# Side-chain changes in a minibinder against Gordonia CpdA

The binder covered a mixed surface on the 3',5'-cyclic adenosine monophosphate phosphodiesterase CpdA from Gordonia, where nonpolar side chains from a helix and a nearby loop lay beside charged and polar residues. All structures and all differences in binding were computed, not determined by experiment.

Target sequence: MLVVAQISDLHFRGDAEQRERILAALDYLHDRCGGSANIDALLVTGDLTDEGTADQYREAAATLTTDIPTVTLLGNHDDRTAYRHVAHPDAADPSAPVDSALLLDGLLILALDSSIPGRNDGSISDETLTWAAEQISGAGDVPVLIAFHHPPNKVGMPFMDSIAQLDPSNLEAFVRRHPRIIGLVCGHIHSPSAGMFAGIPVVTAPGVSSTLNLPFEGDDIVNDSQPAGIAFHFVDGDRLTTHFRCVR

Starting binder sequence: MSSSKRSREFEKIYRQGKQIKKEMESKYPKEAKEIKEALKKAREEKEKGGDVNEDMEELLKAFNKFLHEFGGNSDLTGEALDIVMKIAYFLKS

Structure prediction before any mutation:
């Protein structure tokens, strides 16, 4: 059984208090959960920074130190060029989608860039889906877990549904063509949720930076009393089970 | 948050709020007017050297009201949500 931890919506902003929330989540993974001894991969599912600046990506790089194999992807607050300037300064096309793969013993993880530069809503480009198909083909007969920032499904939060993946039809066709895909994991909505898309599970992780209330949870949009959260995805062959934890 | 860091965060929120207010004016004139008044009061309090928390709470309420009435049906939903999150963070710090 493989354990994939997910943190999301970190929103690095050059602020010590926000950085302490992020460090508390990392300390939970290392001290409470045993770090790389028990966790096979860490997914950071976008909105890594609040404003997409090089300084904020340098703060993220300095803070997110871990021996857990880590995959990072971008959200609507991020900037591809600034991210690559810091993380991959020799990249040939710094504005291309930020897509990556991690092959574990028994699982392929694909992190897909759902960001649309300059927009709050998301989409998975045809370029990214072509790349993803090549990764699936090259990985043999292992199950596939896909991560991206924007959910492809409606989650019942009207504000977030209006800035999700607004036309996920190409992604739907892709998922149906690739039966080895066992689940989709996302961020963006700052709320843990479980749903379905194209016949497979979709899970959103809780936010590290903040929690957003459901429509009926009073008049406030942001919930100030919720702590940072973590998702733990257990993969056993083609079975996916997700647990959520609050960092206390 | 230090006093100088809070001041920088106030200025970011103020600029962002003015931009959203400008974009709201033609389609949401009532809501733009409420936001304009809240921004004006916050700026006046800031310039007096006062505590802007109450003014920022009123600004937050104005954006929350806009989102509750028009969220999901407005091109400004994403921008309004972003500033709400920033104001909430400012008030907590």
């Amino acid at each position: 059984m493989l354990v994939v931890a997910q943190i999301s919506d970190l929103h690095f902003r050059g602020d010590a208090e926000q950085r302490e929330r992020i460090l508390a989540a990392l300390d939970y993974l290392h001290d409470r959960c045993g770090g790389s001894a028990n966790i096979d991969a860490l997914l950071v599912t976008g909105d890594l920074t609040d404003e997409g600046t090089a300084d904020q990506y340098r703060e993220a790089a300095a803070t997110l130190t871990t021996d857990i194999p880590t995959v990072t992807l971008l959200g609507n607050h991020d900037d591809r060029t600034a991210y690559r300037h810091v993380a991959h300064p020799d990249a040939a096309d710094p504005s291309a989608p930020v897509d990556s793969a991690l092959l574990l013993d028994g699982l392929l993880i694909l992190a897909l860039d759902s960001s649309i530069p300059g927009r709050n809503d998301g989409s998975i480009s045809d370029e990214t889906l072509t790349w993803a198909a090549e990764q699936i083909s090259g990985a043999g007969d292992v199950p596939v877990l896909i991560a991206f920032h924007h959910p492809p499904n409606k989650v019942g939060m009207p504000f977030m549904d209006s800035i999700a993946q607004l036309d996920p039809s190409n992604l739907e066709a892709f998922v149906r063509r690739h039966p080895r895909i066992i689940g989709l994991v996302c961020g963006h909505i700052h709320s843990p949720s479980a749903g379905m898309f194209a016949g497979i599970p979709v899970v959103t992780a809780p936010g590290v930076s903040s929690t957003l209330n459901l429509p009926f949870e009073g008049d406030d949009i942001v919930n100030d009393s919720q702590p940072a959260g973590i998702a733990f995805h257990f993969v056993d062959g083609d079975r996916l089970t997700t647990h959520f934890r609050c960092v206390r | 948050m230090s006093s100088s860091k809070r001041s920088r965060e106030f200025e970011k929120i103020y600029r962002q709020g003015k931009q959203i207010k400008k974009e709201m004016e033609s389609k949401y004139p009532k809501e733009a007017k409420e936001i304009k008044e809240a921004l004006k009061k916050a700026r006046e309090e800031k310039e007096k050297g006062g505590d802007v928390n109450e003014d920022m709470e009123e600004l937050l309420k104005a954006f929350n009201k806009f989102l509750h009435e028009f969220g999901g049906n407005s091109d400004l939903t994403g921008e309004a949500l972003d500033i709400v999150m920033k104001i909430a963070y400012f008030l907590k710090s």

In the starting model, helices 3 and 4 of the 93-residue binder lay against target F159, L212, I221 and V222. Helix 4 also reached target R13, D15 and D50, while helix 1 met target G14 and E51. Each mutant was made from the running best and compared with it. Changed residues always belong to the binder.

## G78→L + L81→D + A88→F

All three positions lay in helix 4. G78 grazed target N120 and I163, L81 grazed target M160, I163 and I221, and A88 packed against target V222. Of the two designs, the running best was predicted to be the better binder by far. The mutant gave no reliable pose. Added bulk at 78 and 88 or a carboxylate facing nonpolar residues could each have been responsible.

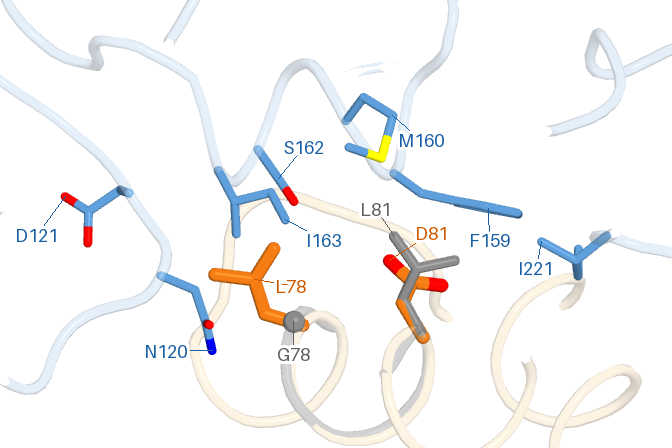
L81→D and G78→L, overlaid on the earlier pose near target N120, M160, I163 and I221, with old side chains gray, new ones orange and target residues blue. Only one of the repeated predictions is pictured each time, with dashes for its possible hydrogen bonds; the text counts only contacts that most of the models share.

## H68→F + G72→I + Y89→Q

H68 in helix 3 lay against target D219 and hydrogen-bonded to its backbone, and loop residue G72 skimmed target P158, F159 and S162. Y89 in helix 4 rested on target R13 and D15, hydrogen-bonding to the latter. The changes made predicted binding weaker, and the mutant could not be placed with confidence. Losing the histidine's hydrogen bond or the tyrosine's broad ring may have contributed.

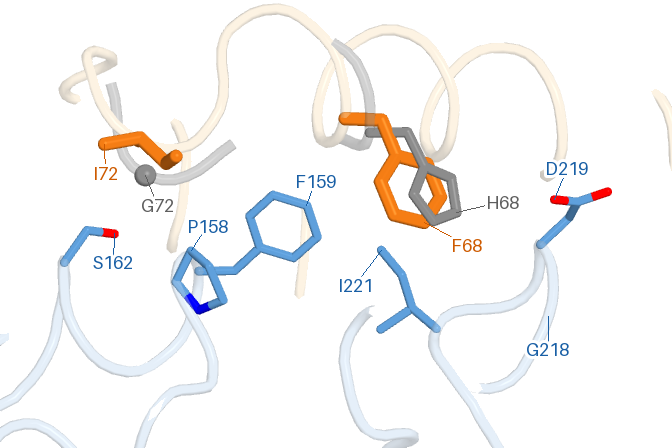
H68→F and G72→I near target P158, F159, S162 and D219.

## G72→D

Loop residue G72 had only marginal contact with target P158, F159 and S162. Aspartate here was predicted to benefit binding, and the mutant became the running best.

D72 packed against target P158. Nearby, the binder's G71 backbone gained a hydrogen bond to target S162 and its H68 met target F159, although its M85 lost contact with target V222. Aspartate suits turns and may have settled the loop against this edge of the site. No salt bridge appeared.

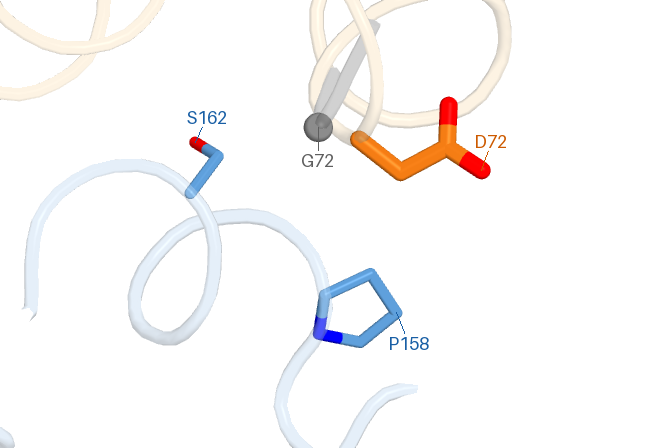
G72→D beside target P158 and S162.

## L67→E + L81→I + K86→Q

L67 in helix 3 packed against target F159 and I221. In helix 4, L81 contacted target M160 and K86 formed a salt bridge with target D50. With these changes installed, the binder was predicted to be greatly inferior, and no dependable pose emerged. Placing a charge on the hydrophobic patch while removing an ion pair probably explained this better than the milder exchange at 81.

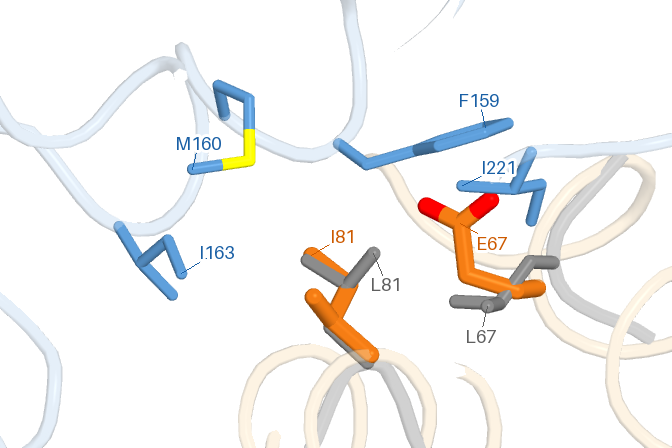
L81→I and L67→E, overlaid on the earlier pose near target F159, M160 and I221.

## E9→Y + K92→R + S93→N

E9 in helix 1 had no lasting target contact, K92 in helix 4 sat near the like-charged target R21, and the terminal S93 brushed target E17. The comparison predicted the mutant to be the better binder, and all three changes were carried forward.

Y9 hydrogen-bonded to target R13, R92 formed a salt bridge with target D224, and N93 lay against target E17. Longer polar side chains apparently reached partners along the rim, though their separate contributions were unresolved.

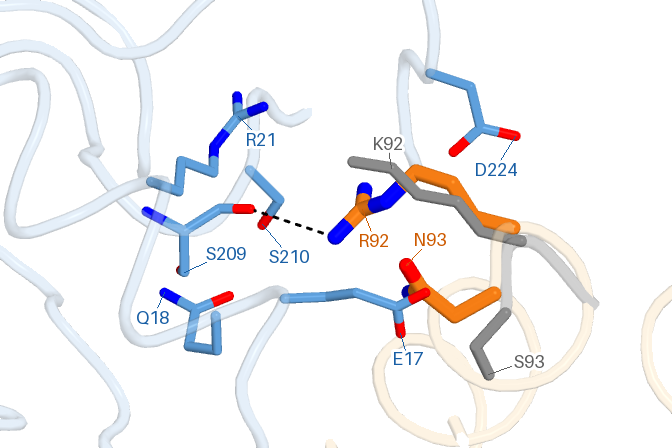
K92→R and S93→N near target E17, R21 and D224.

## D55→E + T77→A + A88→V

D55 in helix 3 made no persistent target contact. In helix 4, T77 packed against target F159 and A88 against target V222. These changes weakened the computed binding and were discarded.

E55 stayed off the target, A77 only grazed target F159 and S162, and V88 still met target V222. The binder's Y9, M85 and N93 lost their contacts with target R13, L212 and E17, respectively. The branched valine may have displaced helix 4 slightly, but it was not tested alone here.

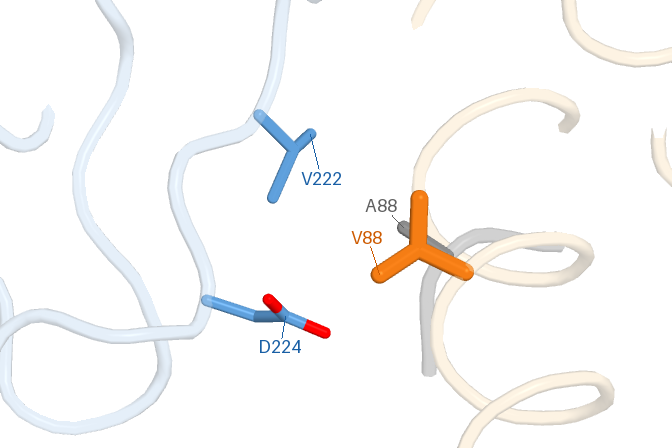
A88→V beside target V222 and D224.

## S3→P + E79→D + V84→A

S3 in helix 1 did not engage the target. In helix 4, E79 brushed target N120 and V84 packed against target I221. The set was predicted to be roughly neutral, so the running best was retained.

P3 made no contact, D79 hydrogen-bonded to target N120, and A84 only skimmed target V222. The binder's H68 now met target I221. Small gains may have offset the packing lost at 84, or none of these contacts mattered much.

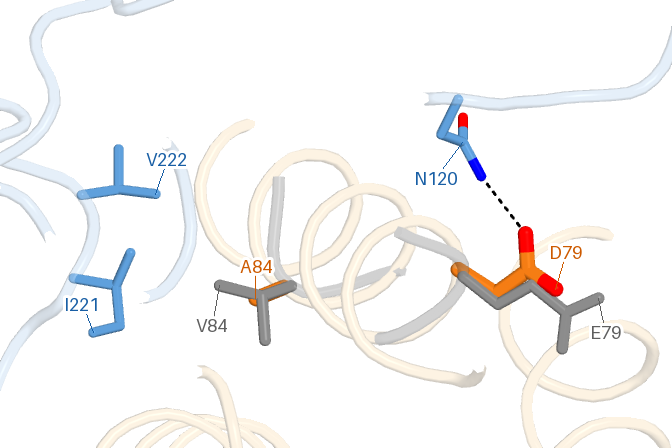
V84→A and E79→D near target N120, I221 and V222.

## G71→A + V84→N + A88→G

The backbone of loop residue G71 hydrogen-bonded to target S162, while V84 and A88 in helix 4 rested on target I221 and V222, respectively. The binder carrying these changes was expected to be far inferior.

A71 touched target F159 in place of the hydrogen bond, N84 put an amide against target I221, and G88 lost its contact. Binder Y9, N64 and D72 also lost contacts, and binder D75 and R92 approached the like-charged target D121 and R13. An altered loop and poorer nonpolar packing probably shifted the whole interface.

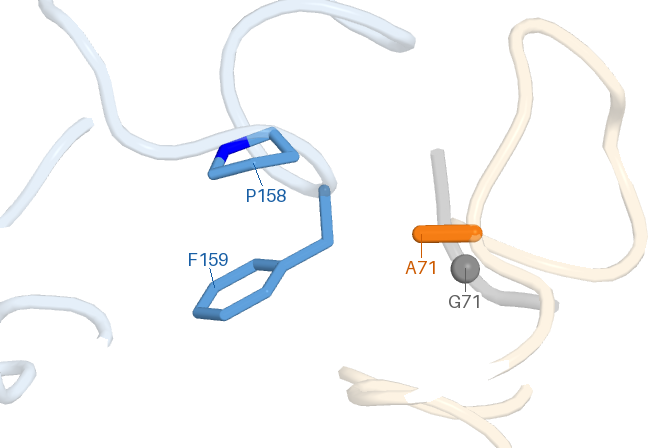
G71→A beside target P158 and F159.

## D72→L + G78→Y + R92→Y

Loop residue D72 lay against target P158. In helix 4, G78 grazed target N120 and I163, and R92 paired with target D224. The running best was by far the better predicted binder, and the mutant had no credible pose. Besides the lost salt bridge, crowding was plausible, since both mutants with a large residue at 78 had fared badly, albeit alongside other changes.

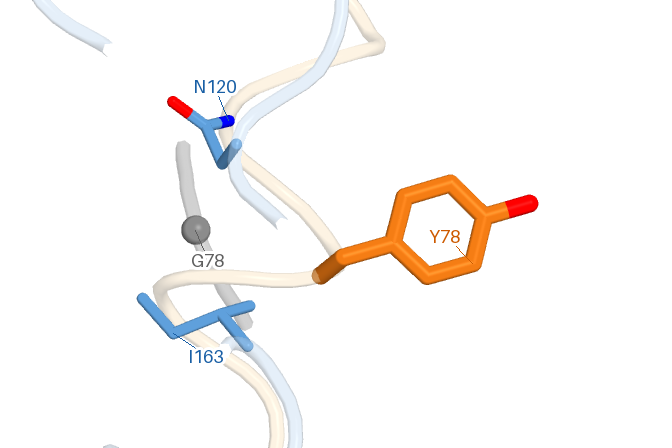
G78→Y near target N120 and I163.

## R8→S + Q16→L + A62→V

R8 and Q16 in helix 1 and A62 in helix 3 all lacked steady target contacts. The changes made predicted binding stronger, and this mutant became the running best.

None of the new side chains engaged the target, and the only added contact was between binder M1 and target E17. The contacts did not readily explain the gain, which may have reflected altered packing within the binder.

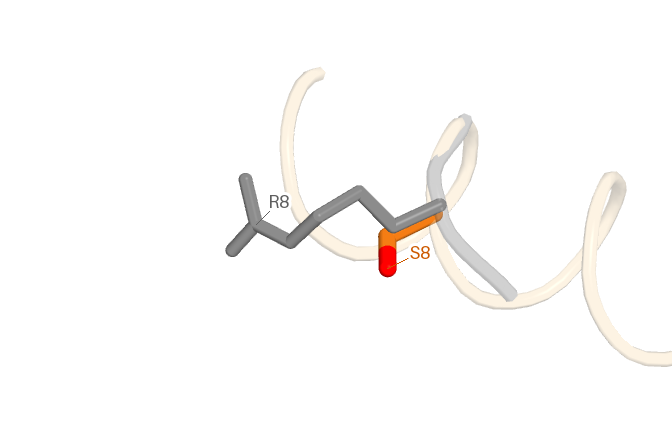
R8→S, with no target residue close enough to be drawn.

## N73→D + T77→A + E79→D

Loop residue N73 had no regular target partner. In helix 4, T77 packed against target F159 and E79 brushed target N120. The changes were predicted to be about neutral and were not kept.

D73 skimmed target S162, A77 maintained contact with target F159, and D79 again hydrogen-bonded to target N120. Binder L81 moved from target F159 to M160 and L212, while binder M1 and D72 lost their contacts. Alanine thus seemed tolerable at 77, casting more suspicion on valine at 88 in the earlier mutant that combined them.

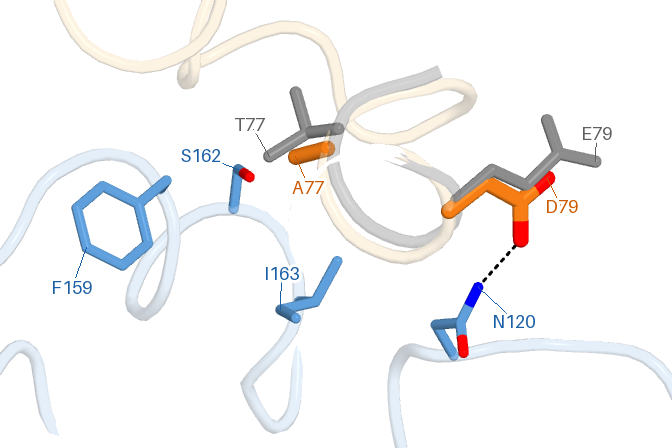
T77→A and E79→D near target N120, F159 and S162.

## R15→K + I20→V + E79→D

R15 and I20 in helix 1 made no sustained target contact, and E79 in helix 4 lightly touched target N120. With these conservative changes, the binder was predicted to be much poorer and could not be reliably positioned. The contacts offered no explanation. Because D79 had appeared in two neutral mutants, the helix 1 changes were the likelier cause, perhaps through the binder's own fold.

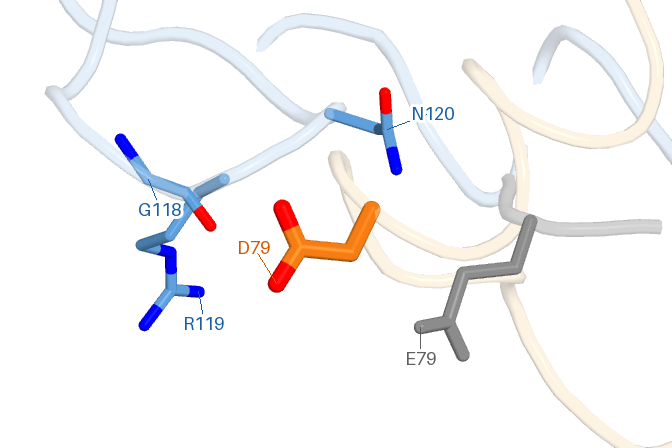
E79→D, overlaid on the earlier pose near target R119 and N120.

## D72→E + L81→D + K86→E

Loop residue D72 contacted target P158. In helix 4, L81 packed against target F159 and K86 paired with target D50. The predictions favored the running best by a wide margin, yielding no trustworthy pose for the mutant. E86 would have replaced attraction to target D50 with repulsion, and D81 would again have put a charge against nonpolar residues.

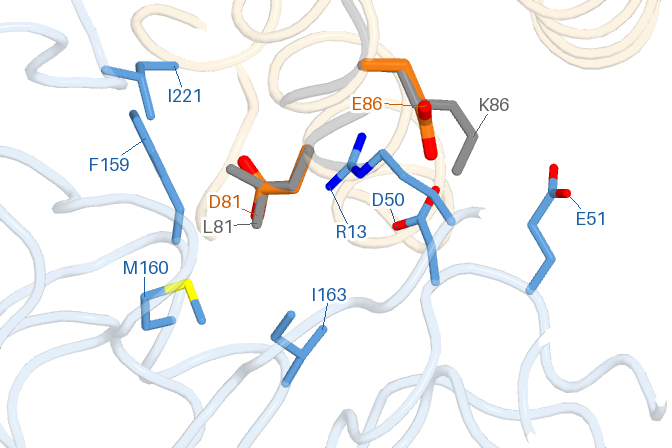
K86→E and L81→D, overlaid on the earlier pose near target D50, E51, F159 and M160.

## G71→S + D82→E + R92→F

Loop residue G71 made its backbone hydrogen bond to target S162, and D82 in helix 4 lay against target H77, close to the like-charged target D50. R92, also in helix 4, now sat near target R21 and hydrogen-bonded to the backbone of target S209. The changes made computed binding much weaker, leaving the pose uncertain. The loop may have required glycine, and phenylalanine could not have supplied arginine's hydrogen bond.

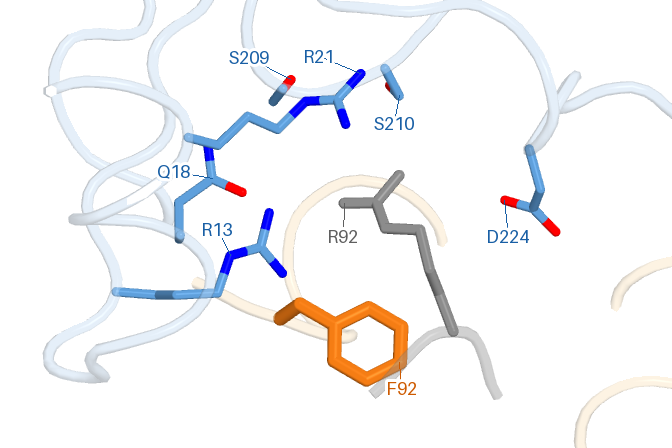
R92→F, overlaid on the earlier pose near target R21, S209 and D224.

## M1→E + M85→D + R92→F

The terminal M1 contacted target E17 through packing and a backbone hydrogen bond. In helix 4, M85 rested on target L212, and R92 bonded to the backbone of target S209 near target R21. The set was predicted to be highly detrimental, and no convincing pose was found. Each change was chemically suspect: an acid beside target E17, a charge against target L212, and a nonpolar ring in polar surroundings.

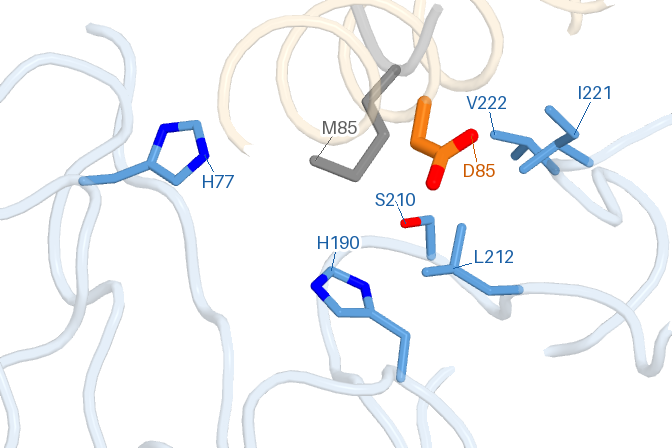
M85→D, overlaid on the earlier pose near target H190, L212 and V222.

## A88→V

A88 in helix 4 packed against target V222. With valine installed, the binder was predicted to be far inferior, and its placement was unreliable. This isolated change suggested that there was little room beyond a methyl group, although valine's lower helix propensity may also have mattered. Mutants containing phenylalanine or glycine here had likewise fared poorly.

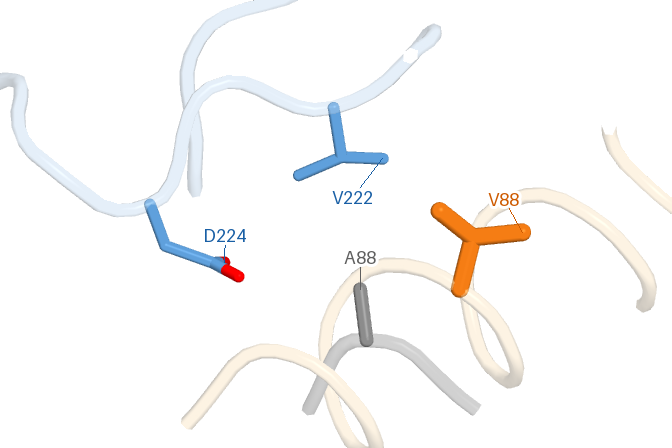
A88→V, overlaid on the earlier pose beside target V222 and D224.

## The resulting design

The best design overall carried R8→S + E9→Y + Q16→L + A62→V + G72→D + K92→R + S93→N. It was predicted to bind far better than the starting design, with a confidently modelled interface.

Final binder sequence: MSSSKRSSYFEKIYRLGKQIKKEMESKYPKEAKEIKEALKKAREEKEKGGDVNEDMEELLKVFNKFLHEFGDNSDLTGEALDIVMKIAYFLRN

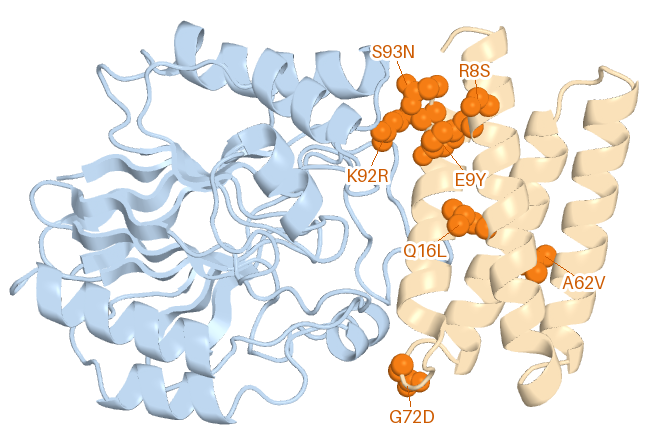
The final complex, with the target pale blue, the binder pale orange and side chains that differ from the start as orange spheres.

## What the predictions favored

At the center, the predictions favored nonpolar binder side chains: L67 and L81 on target F159, L67 and V84 on target I221, M85 on target L212, and a small A88 on target V222. Alanine appeared tolerable at 77 and 84. In the binder's loop, they favored G71 bonding to target S162 and D72 beside target P158.

Around the rim, the preferred design paired binder K12 and K86 with target E51 and D50. It offered hydrogen bonds from binder Y9 and Y89 to target R13 and D15, and from binder R92 to the backbone of target S209.

The clearest change to avoid was valine at binder position 88. On the weaker evidence of combined changes, the predictions also disfavored acids at 67, 81 and 85, bulk at 78, replacement of G71 or K86, and aromatic rings at 92. Changes away from the interface accompanied both a predicted gain and a large predicted loss, so those positions could not be assumed harmless.